# A helical minibinder against a CENP-V/GFA domain

The surface that the binder covers on its target, a CENP-V/GFA domain-containing protein from Alphaproteobacteria, spans several strands, neighbouring loops and a helical segment. The binder has 67 residues in three helices, and the second makes most of the starting contacts. All structures and binding effects described here come from computation, not experiment.

Target sequence: MNRKYKGQCHCNTIRFDFFCDESVVLLECNCSICLPYRYLHLIVENEKFNLKCNANKLISYKFKTKVADHLFCMNCGIKSFYKPASHPNSVSINYYSIIKPPKIKKILLFDGKNWEQAVKDLEKSN

Starting binder: GERARLERLARRAAELSERRHRRGALSEERALVVFMALDRAMPEARTPERARRVVEIIERVLRRLEQ

The two are predicted to dock like this:
């Protein structure tokens, strides 16, 4: 069922709510930008996501090619969500930033260190 | 430039993936893998040819899943 959830950074300066199913499939990547935070991706449609604080409380970091906008709390440094450039209608939310989070149906592991092989495997599996 | 073209190709593949998923032709798990592959390929492409090849493979897979 589609339910409303809330999320925040550690210090509560960054606050947001969103809608998703009460049981979700998540994705974890071992790449250099994801692994240090143990970032656990919950992907929602942008229209289902609402920032509940002033956006000027976020610090922007554009990794390498500057296409993805990684957003951190200016006070405590936590990255609770980011906006992927390849999917402008989506927001990635860090599952661990959600208060009373949805149940985890499954966690997919993506080998971001060997992403070329992961893509080739996608072609084979279908 | 060439980087801008790759961004447009990745967005097109992302739109295709989203459409297939909404229509029931692409599972949530596969849609998430496509999401991460596109999100990862863009910043990690040291050569545009490698990034373009990744996007082309994804588009080819998605086109086979017509509904």
């Amino acid at each position: 069922m589609n339910r409303k959830y809330k999320g925040q950074c550690h210090c509560n300066t960054i606050r947001f709510d969103f809608f998703c199913d009460e049981s979700v499939v998540l994705l974890e990547c071992n790449c250099s930008i994801c692994l240090p935070y143990r970032y656990l991706h919950l992907i929602v449609e942008n229209e289902k996501f609402n920032l509940k604080c002033n956006a000027n409380k976020l610090i922007s970091y554009k990794f390498k090619t500057k296409v993805a906008d990684h957003l951190f709390c200016m006070n405590c440094g936590i990255k609770s969500f980011y906006k992927p450039a390849s999917h402008p209608n989506s927001v990635s939310i860090n599952y661990y930033s959600i208060i009373k989070p949805p149940k985890i149906k499954k966690i997919l592991l993506f080998d971001g260190k060997n992403w070329e092989q992961a893509v080739k495997d996608l072609e084979k599996s279908n | 430039g060439e980087r801008a073209r790759l961004e447009r190709l990745a967005r097109r593949a992302a739109e295709l993936s989203e459409r297939r998923h909404r229509r029931g032709a692409l599972s949530e798990e596969r849609a998430l893998v496509v999401f991460m592959a596109l999100d990862r390929a863009m910043p990690e492409a040291r050569t545009p040819e490698r990034a373009r090849r990744v996007v082309e493979i994804i588009e080819r897979v998605l086109r086979r899943l017509e509904q």

Each variant is made from the best design so far, called the reference, and compared with it. Replacements are always in the binder.

## A37I + D39E + R40M + V54I

For the A37I + D39E + R40M + V54I variant, the interface is predicted to bind better. Binder A37 touches only target F110, while the larger isoleucine also reaches W115, A118 and V119. Lengthening binder D39 to glutamate trades a hydrogen bond with target Y82 for bonds to the A85 and S86 backbone and the S86 side chain. Binder M40 keeps arginine's contacts with target C31 and W115 and adds G112, while I54 retains W115 but loses V119.

Fuller nonpolar packing and better hydrogen-bonding reach are both plausible causes. All four replacements enter the reference.

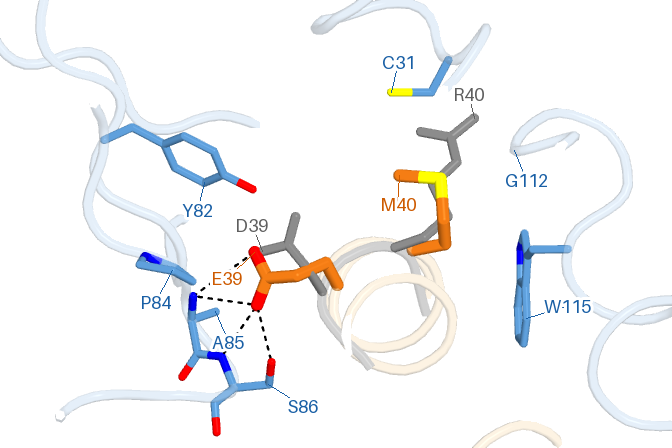
R40M and D39E near target C31, Y82, A85, S86 and W115, with old side chains gray, new ones orange and target residues blue. Only one of the repeated predictions is pictured each time, with dashes for its possible hydrogen bonds; the description keeps to bonds found in a majority of the models.

## R30Q + F35E + M36F

With R30Q + F35E + M36F, the binder likely falls far below the reference, and no reliable bound structure emerges. In the reference, binder R30 hydrogen-bonds to the target N126 backbone, F35 rests against target I43, P84 and H87, and M36 fits among target L27, C29, H41 and F110. Burying a charge at 35 or forcing a rigid ring into 36 could each be costly. The reference stands.

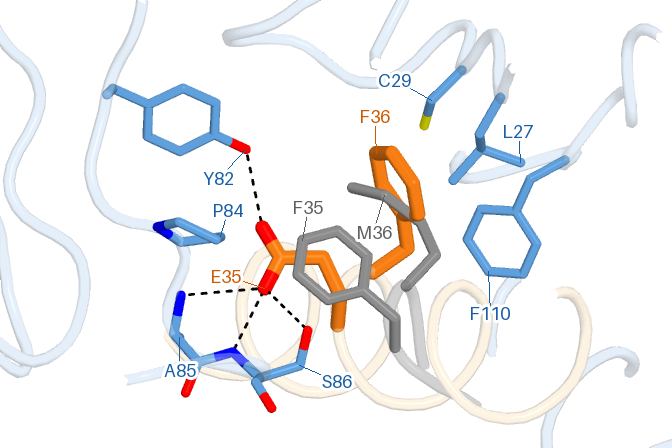
F35E and M36F near target L27, C29, P84 and F110.

## E29D + E39W + E44L + V61A

Variant E29D + E39W + E44L + V61A has far lower predicted affinity, and its placement on the target is uncertain. The replacements alter the partners of target K106 and K64, which form salt bridges with binder E29 and E44, and shrink binder V61 beside target V119. Tryptophan at 39 also cannot accept the loop's hydrogen bonds as glutamate does. Any of these may contribute, and none is kept.

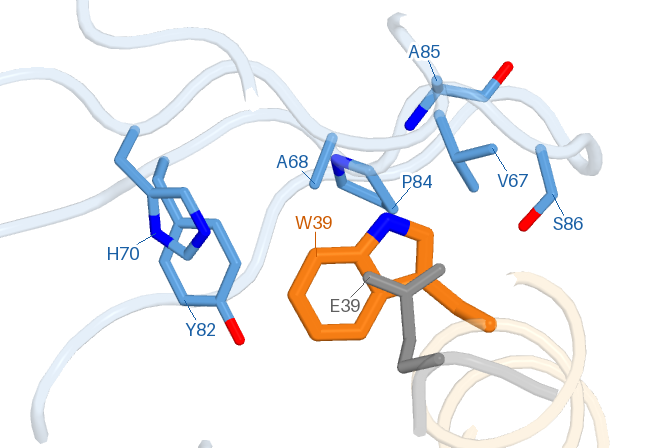
E39W near target Y82, P84, A85 and S86.

## E7T + A14V + E39Q + M40Y

The computed verdict on E7T + A14V + E39Q + M40Y is strongly destabilizing for binding. Binder Q39 only grazes the target loop where glutamate bonds to A85 and S86, suggesting that the carboxylate matters. Binder Y40 adds target C29, F110 and a hydrogen bond to the C31 backbone, so a richer set of local contacts need not mean a better design. In helix 1, T7 loses a marginal contact with target V67, and V14 still meets target H87. The reference is unchanged.

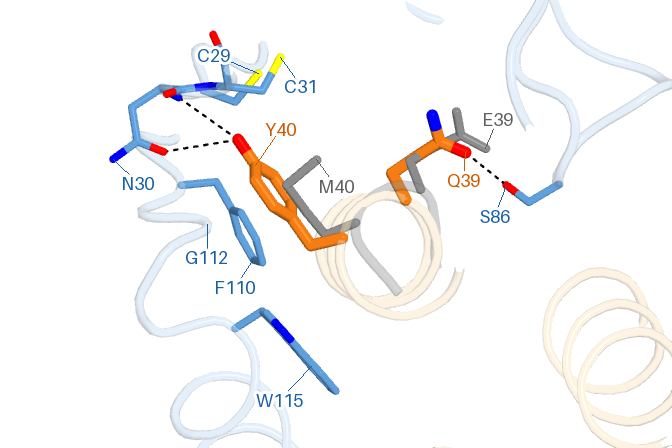
M40Y and E39Q near target C29, C31, S86, F110 and W115.

## V33L + M36Y + L38S

The change V33L + M36Y + L38S brings a large decline in predicted binding, with no dependable model of the complex. Binder V33 lightly touches target L27 and F110 in the reference, and L38 lies against target S86. Leucine adds bulk at 33 and serine removes it at 38. An aromatic ring again replaces binder M36, hinting that its site needs a flexible chain, though neither ring is tested alone. The variant is dropped.

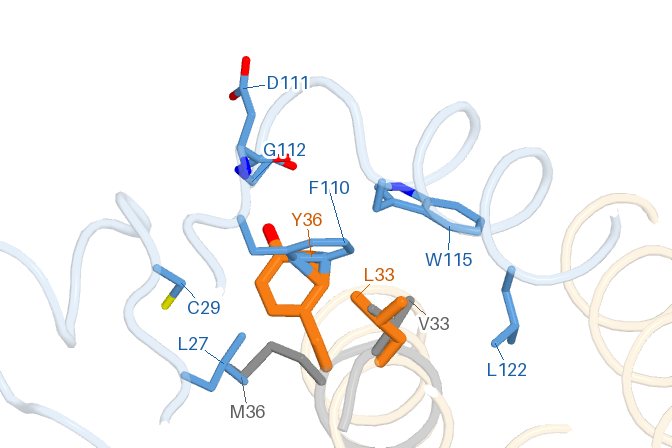
M36Y and V33L near target L27, C29, F110 and L122.

## L9V + M42L

For the L9V + M42L variant, the modelled interface binds better. Binder position 9 makes no lasting target contact with either residue. Binder L42 keeps methionine's contacts with target A85 and S86, while backbone hydrogen bonding to target T65 drops out of this model. The less flexible leucine may cost less to order on binding, but the contacts alone do not explain the gain. Both replacements are carried forward.

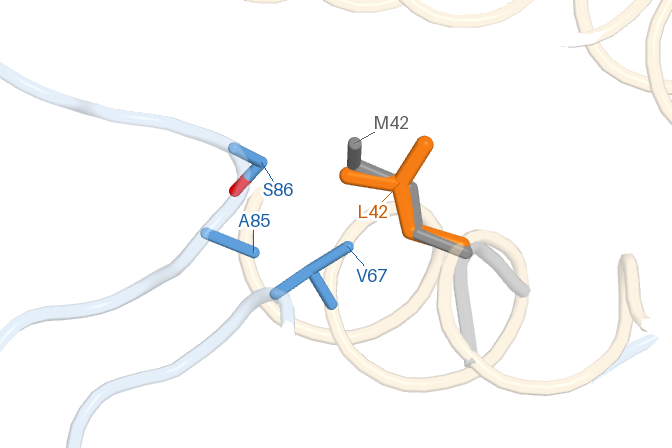
M42L near target V67, A85 and S86.

## E18Q + P43A + V55R

With E18Q + P43A + V55R, the binder likely ranks alongside the reference. Binder Q18 keeps glutamate's contact with target H87 and adds a hydrogen bond to S90. Alanine at 43 only brushes target K64, which proline lies against, and binder position 55 stays off the interface. Small effects may cancel, and the reference is retained.

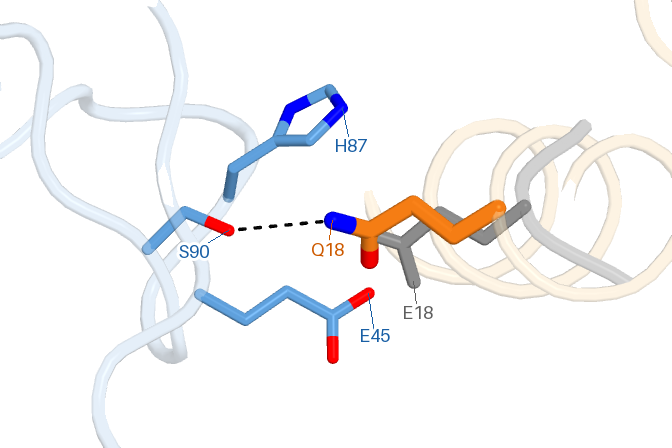
E18Q near target E45, H87 and S90.

## E7L + A14G + E18Q

Variant E7L + A14G + E18Q has higher predicted affinity. Binder L7 gains a nonpolar contact with target A85, and Q18 again bonds to target S90. Glycine at 14 gives up most of alanine's contact with target H87, while binder R11 now bonds to the target A85 backbone and lies along S86 and P88. Removing the methyl group may let helix 1 settle closer to this loop. Since E18Q also occurs in a neutral variant, it cannot simply take the credit. All three join the reference.

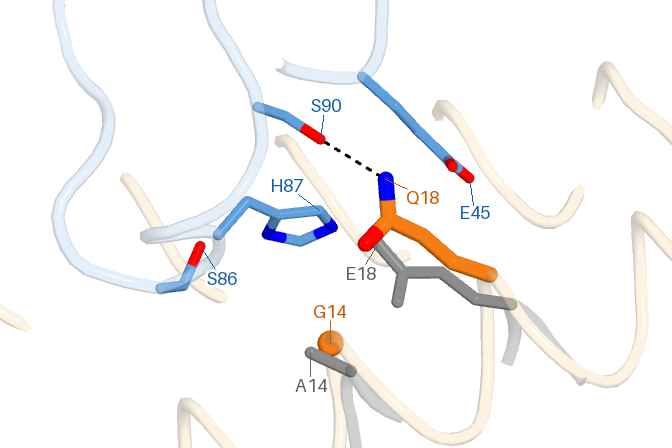
E18Q and A14G near target S86, H87 and S90.

## R23E + P43A

The computed verdict on R23E + P43A is neutral for binding. The charge reversal at binder position 23 lies away from the target, and A43 again loosens the contact with target K64. That contact appears to contribute little. Neither replacement is adopted.

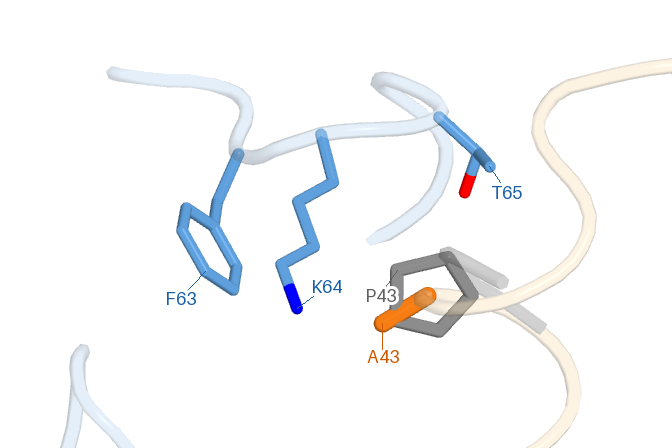
P43A near target F63, K64 and T65.

## P43A + E56G + I58V

The change P43A + E56G + I58V leads to a decline in predicted binding. Binder A43 skims target K64 and T65, G56 makes no target contact, and V58 gains only a faint one with target L122. Because P43A is tolerated in other variants, suspicion falls on helix 3, which glycine could destabilize by favoring the unfolded chain. The reference stays.

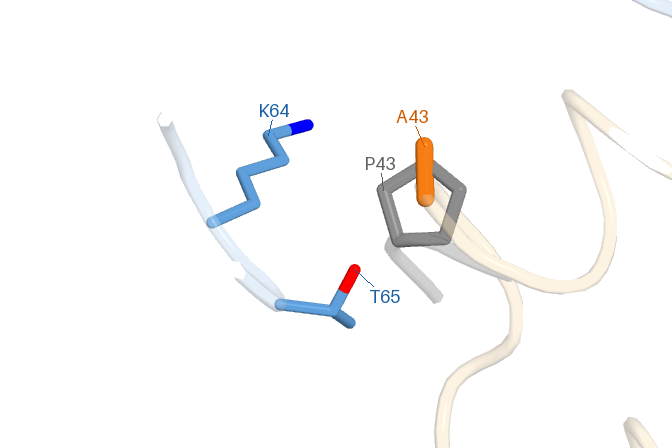
P43A near target K64 and T65.

## A10L + E29Q + R30M

For the A10L + E29Q + R30M variant, the interface is expected to bind worse. Binder Q29 reduces the salt bridge with target K106 to a neutral hydrogen bond. Binder M30 touches target L122 but gives up arginine's hydrogen bonds to S125 and the N126 backbone. Position 10 remains marginal beside target S86. Weaker polar pairing at this end of helix 2 is a likely cause, and the variant is set aside.

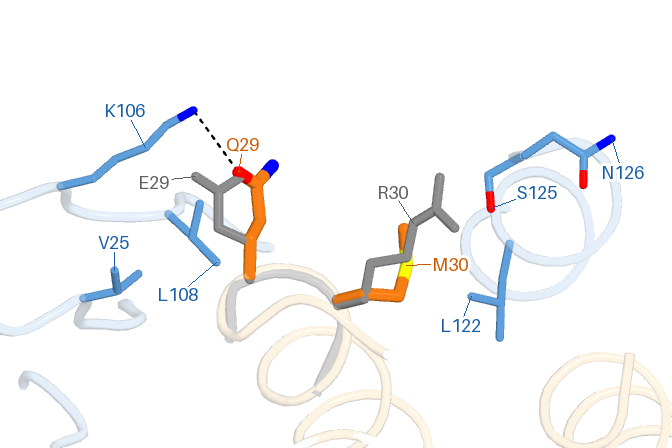
E29Q and R30M near target K106, L122, S125 and N126.

## G14F + I37V + L42Y

With G14F + I37V + L42Y, the binder likely ranks far below the reference. Binder F14 reaches target H87 and S90, but binder L7 and R11 lose their hold on target A85, as though the ring levers helix 1 away. Binder V37 exchanges target A118 for W115, and Y42 loses target S86. Crowding at the loop is a plausible reading. None is carried forward.

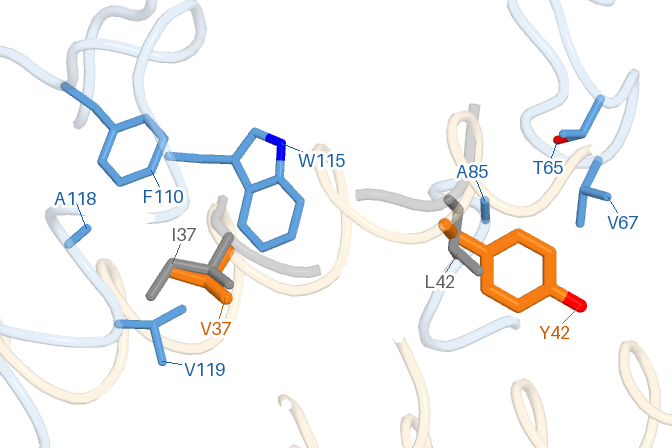
I37V and L42Y near target V67, A85, F110, W115 and A118.

## L32A + L38F + E39A

Variant L32A + L38F + E39A has much lower predicted affinity. Binder L32 spans target V25, L26, L27 and L108, whereas alanine reaches only L27. Binder F38 makes less contact with target S86 than leucine does, and A39 loses all of glutamate's hydrogen bonds to that loop. Nonpolar and polar anchors go together, so their shares cannot be separated. The reference holds.

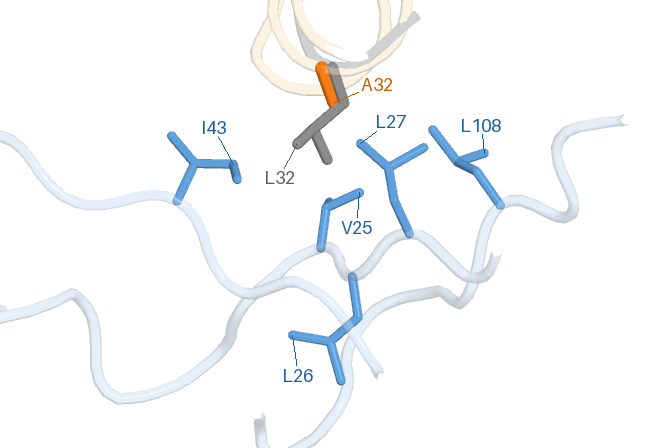
L32A near target V25, L26, L27 and L108.

## R3H + A41Y

The computed verdict on R3H + A41Y is strongly destabilizing for binding. Binder H3 still touches target T65, and Y41 still touches target W115. However, binder M40 loses W115 and L42 loses target S86, suggesting that tyrosine shifts helix 2 where alanine allows a close approach. The pair is rejected.

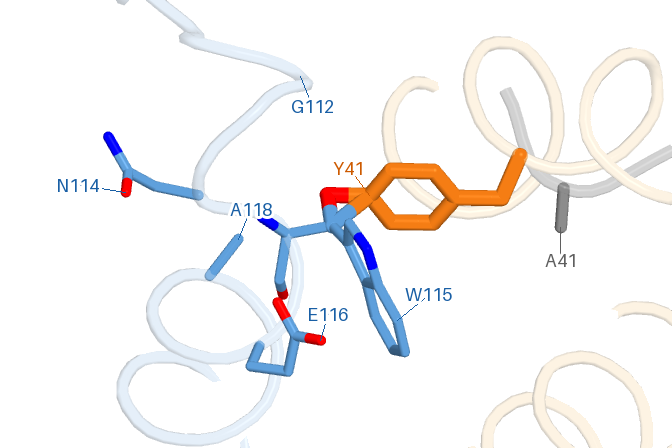
A41Y near target G112, W115 and A118.

## R3K + R30S + A41V

The change R3K + R30S + A41V produces a large drop in predicted binding. Binder K3 loses target T65, and the short S30 forfeits arginine's hydrogen bonds to target S125 and N126. Binder V41 remains against target W115, but helix 3 loses contacts with target E116, V119 and E123. Even modest bulk at 41 may disturb the fit, though the other losses could suffice. The reference is kept.

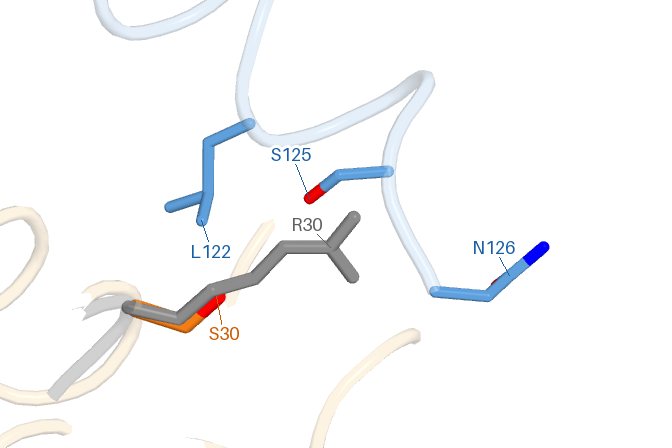
R30S near target L122, S125 and N126.

## V55R + I58V + E59R

For the V55R + I58V + E59R variant, the interface is predicted to bind better. None of these helix 3 positions holds a steady target contact before or after, so direct contacts offer no explanation. Added positive charge might complement target E116 and E123 at a distance, or the binder's fold may benefit. This variant becomes the reference.

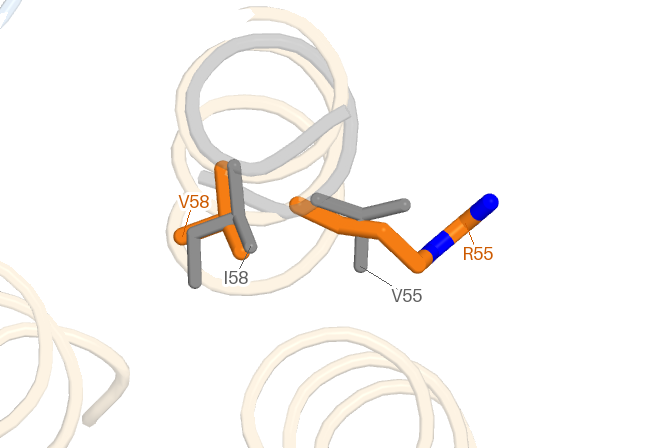
V55R and I58V, with no target residue close enough to be drawn.

## L32Q + M40K + I57V

With L32Q + M40K + I57V, the binder likely ranks below the reference. Binder Q32 hydrogen-bonds to the target V25 backbone but loses leucine's packing against V25 and L26. Binder K40 retains methionine's neighbours, target C29, C31, G112 and W115, while bringing a charge among them. Binder V57 loses target E116. The cost of stripping water from polar groups may explain the decline, and the variant is not adopted.

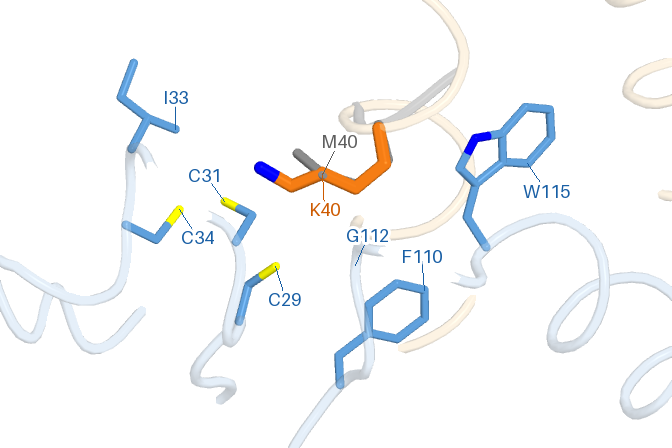
M40K near target C29, C31, G112 and W115.

## The resulting design

The best design carries E7L + L9V + A14G + E18Q + A37I + D39E + R40M + M42L + V54I + V55R + I58V + E59R. Its interface is modelled with confidence, and it is predicted to bind far better than the starting design.

Final binder: GERARLLRVARRAGELSQRRHRRGALSEERALVVFMILEMALPEARTPERARRIREIVRRVLRRLEQ

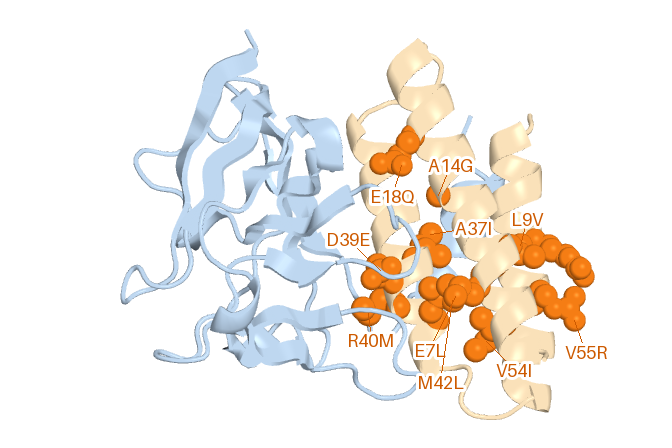
The final complex, with the target pale blue, the binder pale orange and side chains that differ from the start as orange spheres.

## What the target wants

Every variant combines replacements, so preferences at single positions remain inferences. The predictions favor a nonpolar face on binder helix 2: L32 against target V25 to L27, F35 against target I43 and P84, a flexible M36 between target L27 and F110, I37 against target F110 and V119, and M40 beside target C31 and W115. Binder I54, I57 and V61 extend this face over the target helix.

At the target loop from P84 to P88, they favor glutamate at binder position 39 to accept hydrogen bonds, with leucines at 7, 38 and 42 and with R11 and Q18 alongside. At the rim, long charged side chains suit the target, pairing binder E29 with target K106 and binder R30 with the target's C-terminus.

The predictions argue against bulk at binder positions 14 and 41, aromatic rings at 36, polar or charged groups at 32, 35 and 40, and loss of the carboxylate at 39.